Q: How does a binder grip a site where acidic side chains, which are costly to pull out of water, lie among aromatic and other nonpolar ones? The target is a YcaO domain-containing protein from Bacillota, and the binder is a nanobody.

Target: MEDWQKIKIDGVAFIEKCVAEFNVGELVKTPYSKFKVKIFERQNGTFIGFTNLQIKDKDGCPYAGVGHGETIEKALEDTIRYFFEMLEKKDLLTPDDFECVDPYDF

Starting nanobody: EVQLVESGGGLVQPGGSLTLSCAASGFTFELVLMAWYRQAPGKKRELVAYINILGGTKYMKSVKGRFTISRDNAKNSVYLQMNSLRAEDTAVYYCAAGDYRTFDKYWGQGTLVTVSS

Predicted complex (target, then binder):
């Protein structure tokens, strides 16, 4: 356990460290030729990844890709694979089916 | 088994306030987009607000500035604070949870909000 993972302060529910950011190129199904993935290390030592590009459901709710793993690389791979599974479950995709997370929120 | 249980609906006068609550169980709450929908008689269900796993929120135009969605991951709960209620806010309000990988939605039973003099 690293020193930052041991930090405990009243009112703080959790701490996660952004340990990597990747650009991922995709040229066929998505509207912008690439999307970002951020990887966070949790206090328990595992990693979680999120995409900045989101896919809307029929009601307009935007869902990010999410993945996890015991290493940065495994979390990245898991995030991309599950995001591509989300893409494959949509019958038809147009640019309007996508929404990027506001940069201030990502 | 996934469960979503809404509460807090009722009859209120125009200009009044209500707080809706939704208690969730049966999934990893902090990894799930939570939303409030509403359906007025004879109308399609419409998205009122969502709160995503990063804490980002969005509201339909007619409620922005009057309604506030929030979540408490420690209590597995999502809330809708409704202020300055109007007659057009009368509807059954539903809590919804979205699975990020399947797009399947889980729905609560709904709670009726009536805004009337």
């Amino acid at each position: 356990m690293e020193d930052w993972q041991k930090i405990k302060i009243d009112g703080v529910a959790f701490i996660e460290k952004c340990v990597a950011e990747f650009n991922v190129g995709e040229l066929v199904k998505t509207p912008y030729s690439k999307f970002k993935v951020k990887i966070f290390e949790r206090q328990n030592g595992t990693f979680i990844g999120f995409t900045n590009l989101q896919i809307k459901d029929k009601d307009g709710c935007p869902y990010a890709g999410v993945g996890h793993g015991e290493t940065i690389e495994k979390a990245l791979e898991d995030t991309i694979r599950y995001f591509f599974e989300m893409l494959e479950k949509k019958d038809l995709l147009t640019p309007d089916d996508f929404e990027c997370v506001d940069p201030y929120d990502f | 088994e996934v469960q979503l249980v809404e509460s807090g609906g009722g009859l209120v006068q125009p200009g009044g306030s209500l707080t809706l609550s939704c208690a969730a169980s049966g999934f990893t709450f902090e990894l799930v987009l939570m939303a409030w929908y509403r359906q007025a008689p004879g109308k399609k269900r419409e998205l009122v607000a969502y709160i995503n796993i990063l804490g980002g929120t969005k509201y339909m135009k007619s409620v922005k500035g009057r309604f506030t969605i929030s979540r408490d991951n420690a209590k597995n709960s999502v809330y809708l604070q409704m202020n300055s209620l109007r007659a057009e806010d009368t509807a059954v309000y539903y809590c919804a949870a979205g699975d990020y990988r399947t797009f399947d939605k889980y729905w609560g039973q709904g709670t009726l909000v009536t805004v009337s003099s």

A: We can compare swaps against the best design so far, the template. All structures and outcomes here are computed predictions, not laboratory measurements. Numbering is sequential along each chain, not by an antibody scheme.

Q: K105, in the binder's CDR3 loop, forms salt bridges with target D57 and D59. Does K105->I improve binding?

A: No, a regression is predicted. No reliable pose emerges, plausibly because isoleucine leaves those acids without a positive partner.

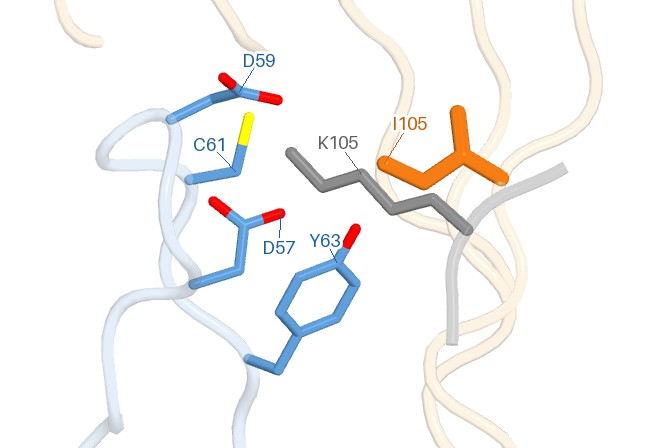
K105->I near target D57 and D59, with the old side chain gray, the new one orange and target residues blue. Each close-up shows one of several predicted models, with close polar atoms joined by dashes; the discussion ignores those that don't recur across predictions.

Q: L33 in CDR1 rests against target C61, P62 and Y63, while G98 in CDR3 grazes Y63. How does L33->W with G98->I compare with the template?

A: It is predicted to bind more weakly, and its placement is uncertain. The added bulk may crowd the interface, though neither swap can be singled out.

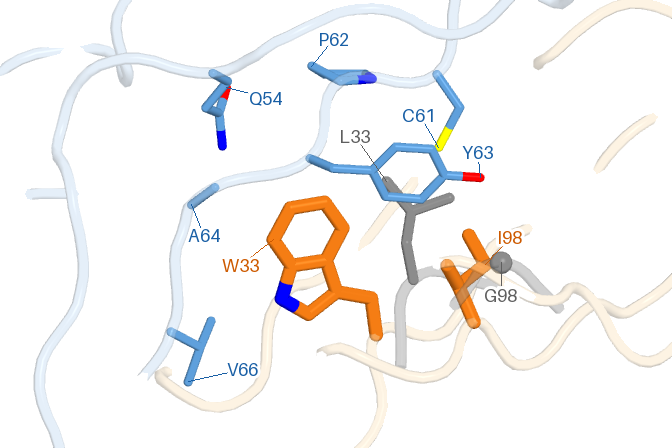
L33->W and G98->I near target C61, P62 and Y63.

Q: L31 in CDR1 hardly reaches target I48. What is expected from L31->F together with K105->I, which removes the bridges to target D57 and D59?

A: Binding is likely impaired, with no dependable pose. Losing the lysine could suffice, so the effect of F31 remains unclear.

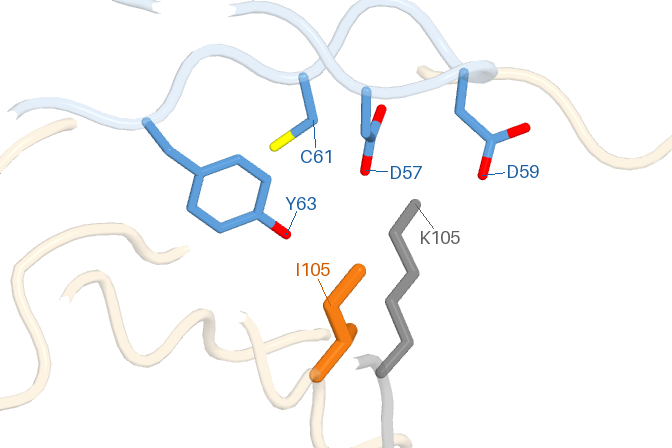
K105->I near target D57, D59, C61 and Y63.

Q: L54 in CDR2 only brushes target V101, D105 and F106. Is L54->R an improvement?

A: Yes, a large predicted improvement, and this becomes the template. R54 forms a salt bridge with target E16, lies against F40 and F50, and hydrogen-bonds to the backbone of D105. Arginine seems suited to this mixed patch, offering a long stem to the rings and a charged tip to the polar groups.

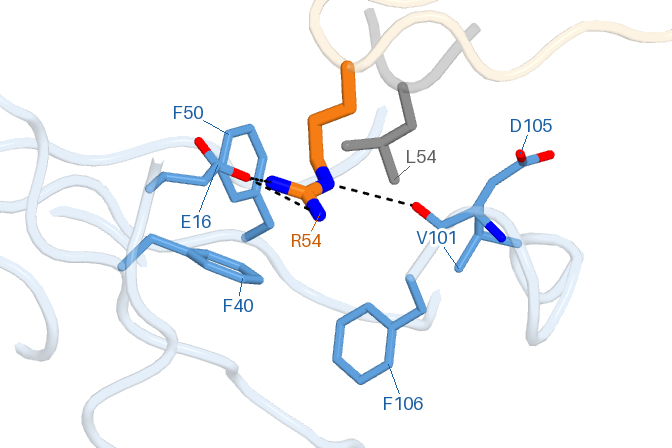
L54->R near target E16, F40, F50 and D105.

Q: In CDR3, Y100 touches target Y63, A64 and V66, and F103 touches target D57, Y63, M86 and K89. How does Y100->S with F103->Y bind?

A: About as well as the template in the prediction, so neither swap is kept. S100 meets target Y63 and M86 and bonds to the A64 backbone, while Y103 contacts target Y63, M86, K89 and K90. The new contacts may offset the lost ring.

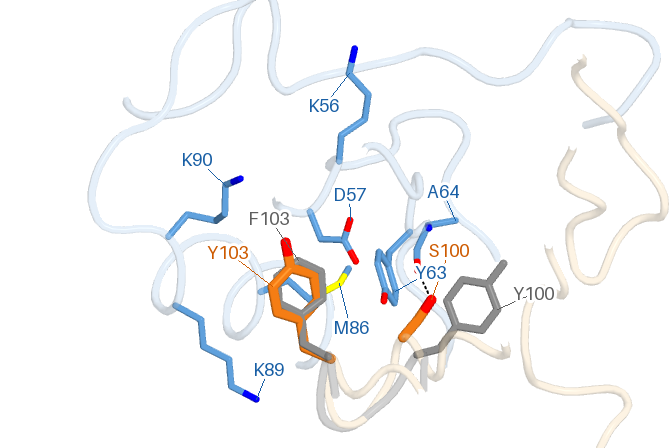
Y100->S and F103->Y near target Y63, A64, M86 and K89.

Q: Binder L33 now sits against target C61 and Y63. What should we expect from L33->S?

A: Probably weaker binding. S33 retains only target Y63, and binder Y37 loses its hydrogen bond to the target D59 backbone. Serine may be too small and polar to cover this patch.

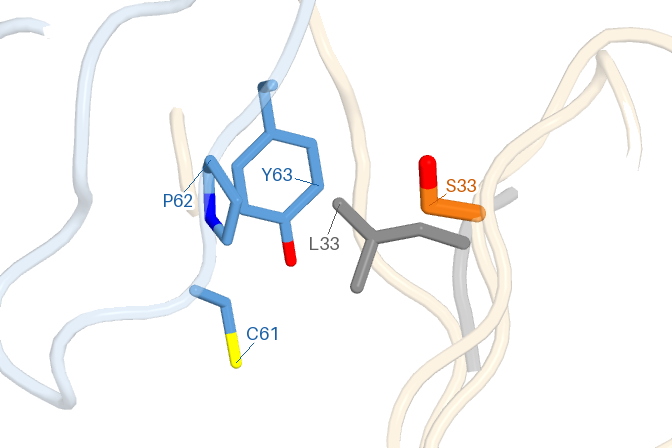
L33->S near target C61, P62 and Y63.

Q: Binder G98 makes only glancing contact with target Y63. Does G98->N improve binding?

A: Yes, an improvement is predicted, and N98 joins R54 in the template. It hydrogen-bonds to target D57 and the P62 backbone while leaning on Y63. A compact amide apparently reaches polar partners that glycine cannot. Elsewhere, binder E30 gains a salt bridge with target R42, while binder K105 loses its bridge to target D59.

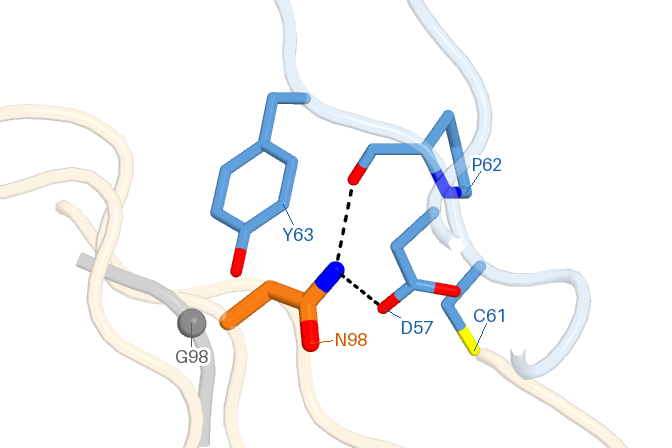
G98->N near target D57, P62 and Y63.

Q: G56 in CDR2 skims target D105. How does G56->S compare?

A: Its modelled binding is about the same, and the template stands. S56 also just skims that aspartate. Binder Y50 and K58 lose their polar links to target E99, suggesting that those links are dispensable here.

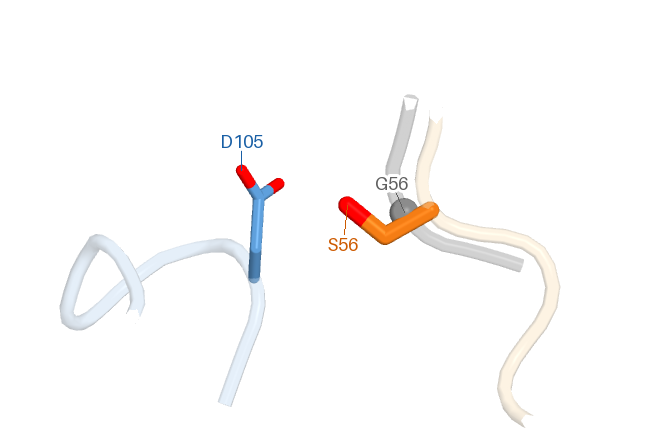
G56->S near target D105.

Q: Binder N98 bonds to target D57 and the P62 backbone and touches Y63. What is the outlook for N98->F?

A: Binding is likely impaired. F98 still touches target Y63, but its ring cannot make the amide's hydrogen bonds, which probably explains the decline.

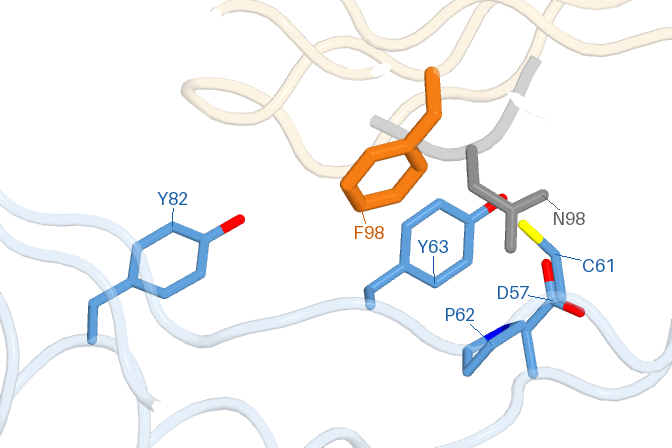
N98->F near target D57, P62 and Y63.

Q: Y50 in CDR2 covers target C61 and P62 and hydrogen-bonds to E99. Is Y50->H an improvement?

A: No, a large regression is predicted. H50 keeps only the contact with target P62. Since the E99 bond disappears without evident cost in the G56->S design, the smaller, more polar ring's poorer packing is the likelier cause.

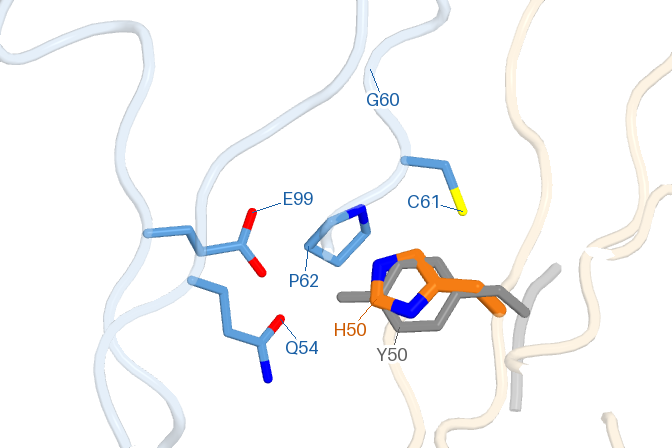
Y50->H near target C61, P62 and E99.

Q: Binder N98 engages target D57, P62 and Y63, and binder Y100 lies against target F50, Y63, A64 and V66. How does N98->R with Y100->W bind?

A: Far more weakly than the template, according to the prediction. R98 forms a salt bridge with target D57 and touches Y63, but lacks the P62 backbone bond. W100 contacts target Y63 and Y82, bonding to the latter through its own backbone. The larger side chains may fit poorly, though their effects cannot be separated.

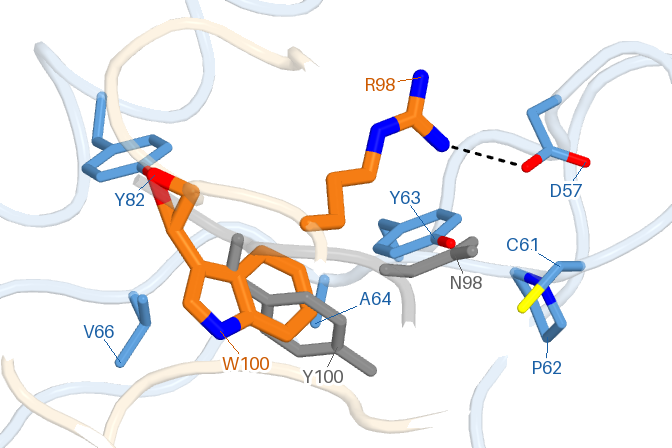
N98->R and Y100->W near target D57, Y63 and Y82.

Q: Binder Y100 has those same contacts, while binder F103 touches target Y63, E85, M86 and K89, its backbone bonding to Y63. What is expected from Y100->F with F103->S?

A: Binding is likely improved, and both swaps enter the template. F100 lies across target P62, Y63, A64 and V66, and its backbone bonds to Y82. S103 keeps the backbone bond to target Y63 and bonds to Y82 through both backbone and side chain. The pair may let the loop settle around Y82, but neither swap earns the credit alone.

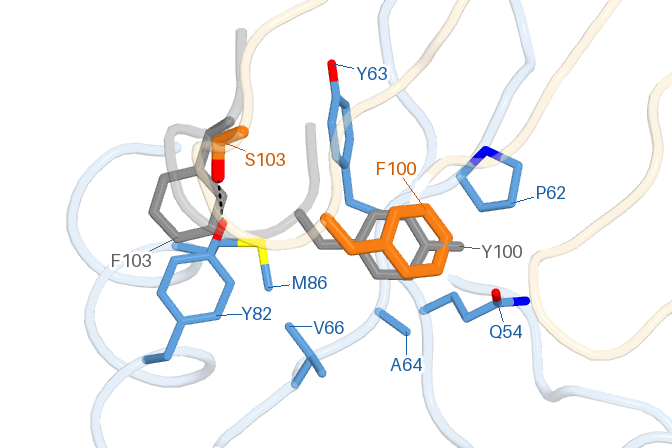
Y100->F and F103->S near target P62, Y63, V66 and Y82.

Q: R101 in CDR3 rests on target H68, and its backbone bonds to target Y82. Does R101->Y improve binding?

A: No, the prediction is a large regression. Y101 contacts target Y82 and E85 and hydrogen-bonds to E85, but the binder shifts. Its framework residues Y37 and L47 lose their packing against target C61 and G60, respectively. Arginine may help maintain the template's orientation.

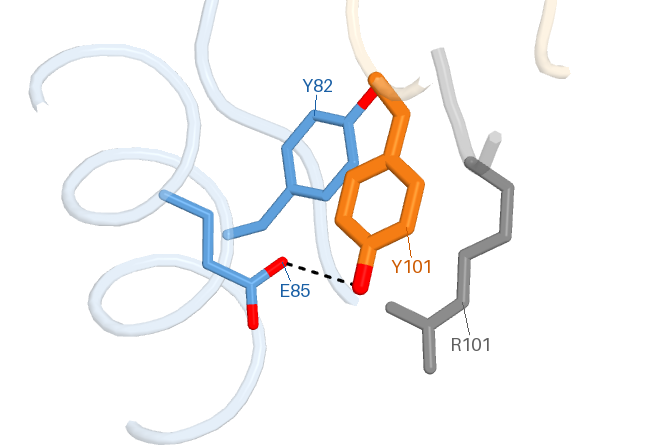
R101->Y near target Y82 and E85, with the old binder laid onto the new pose.

Q: D104 in CDR3 bonds to target Y63 through its own backbone. How does D104->F compare with the template?

A: It is predicted to bind far more weakly, with no trustworthy pose. A backbone contact alone does not explain this; perhaps aspartate supports the loop's shape.

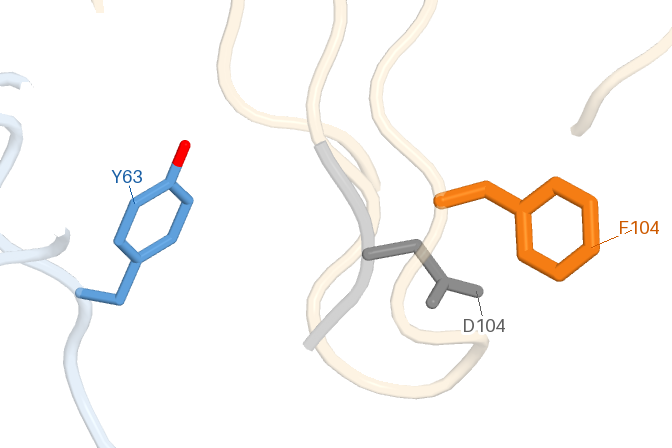
D104->F near target Y63.

Q: I53 in CDR2 touches target F50, and binder D104 has that backbone bond to target Y63. What should I53->M with D104->L do?

A: It likely weakens binding. M53 still meets target F50, but L104 scarcely reaches target Y63, and binder N52, N98 and F100 each lose a hydrogen bond. A disturbed CDR3 would fit both swaps at 104, although M53 may contribute.

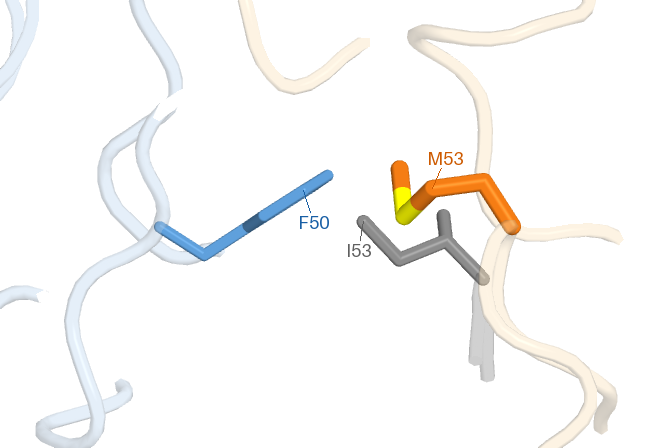
I53->M near target F50.

Q: Binder N98 now bonds to target D57 and the backbones of C61 and P62, besides touching Y63. Is N98->D an improvement?

A: No, a large regression is predicted, and no convincing pose remains. Aspartate is similar in size, but it lacks the amide's hydrogen-bond donor and probably repels target D57.

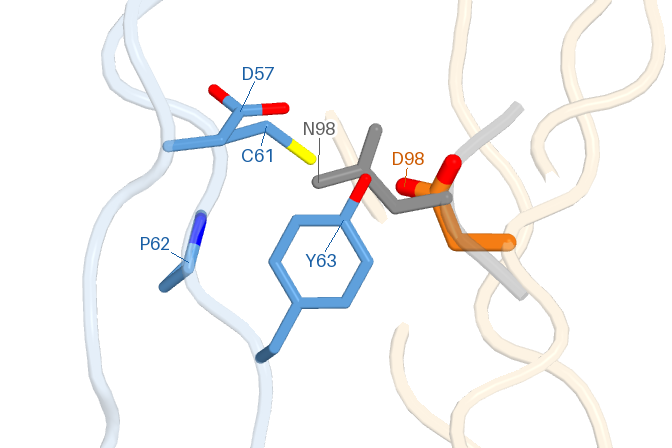
N98->D near target D57, C61, P62 and Y63.

Q: Which design is best overall?

A: The one carrying L54->R, G98->N, Y100->F and F103->S. It is predicted to bind far better than the start, with a confidently modelled interface.

Its sequence: EVQLVESGGGLVQPGGSLTLSCAASGFTFELVLMAWYRQAPGKKRELVAYINIRGGTKYMKSVKGRFTISRDNAKNSVYLQMNSLRAEDTAVYYCAANDFRTSDKYWGQGTLVTVSS

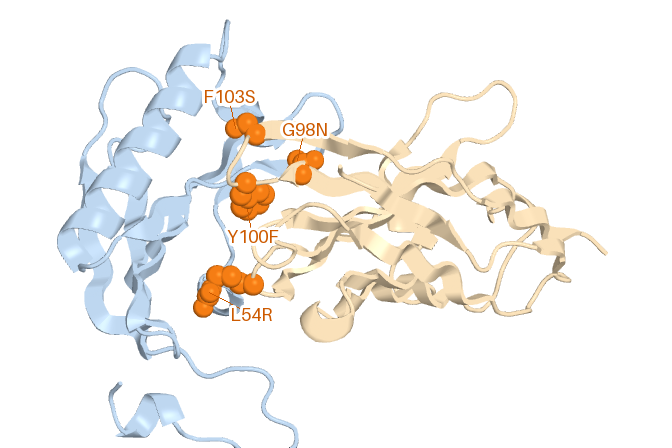
The whole final complex, with the target pale blue, the binder pale orange and side chains that differ from the start as orange spheres.

Q: What does this target want from a binder?

A: The predictions favor pairing its acids while covering the nonpolar surface beside them. On the binder, that means arginine at 54 for target E16, F40 and F50, a small neutral amide at 98 for target D57 and the nearby backbone, and lysine at 105 for target D57 and D59. Binder L33 and Y50 supply nonpolar cover for target C61 and P62. Around target Y63 and Y82, the favored loop combines F100 with S103 and retains R101 and D104.

The predictions argue against bulk or negative charge at binder position 98, smaller polar residues at 33 and 50, tyrosine at 101, and hydrophobic replacements at 104 and 105.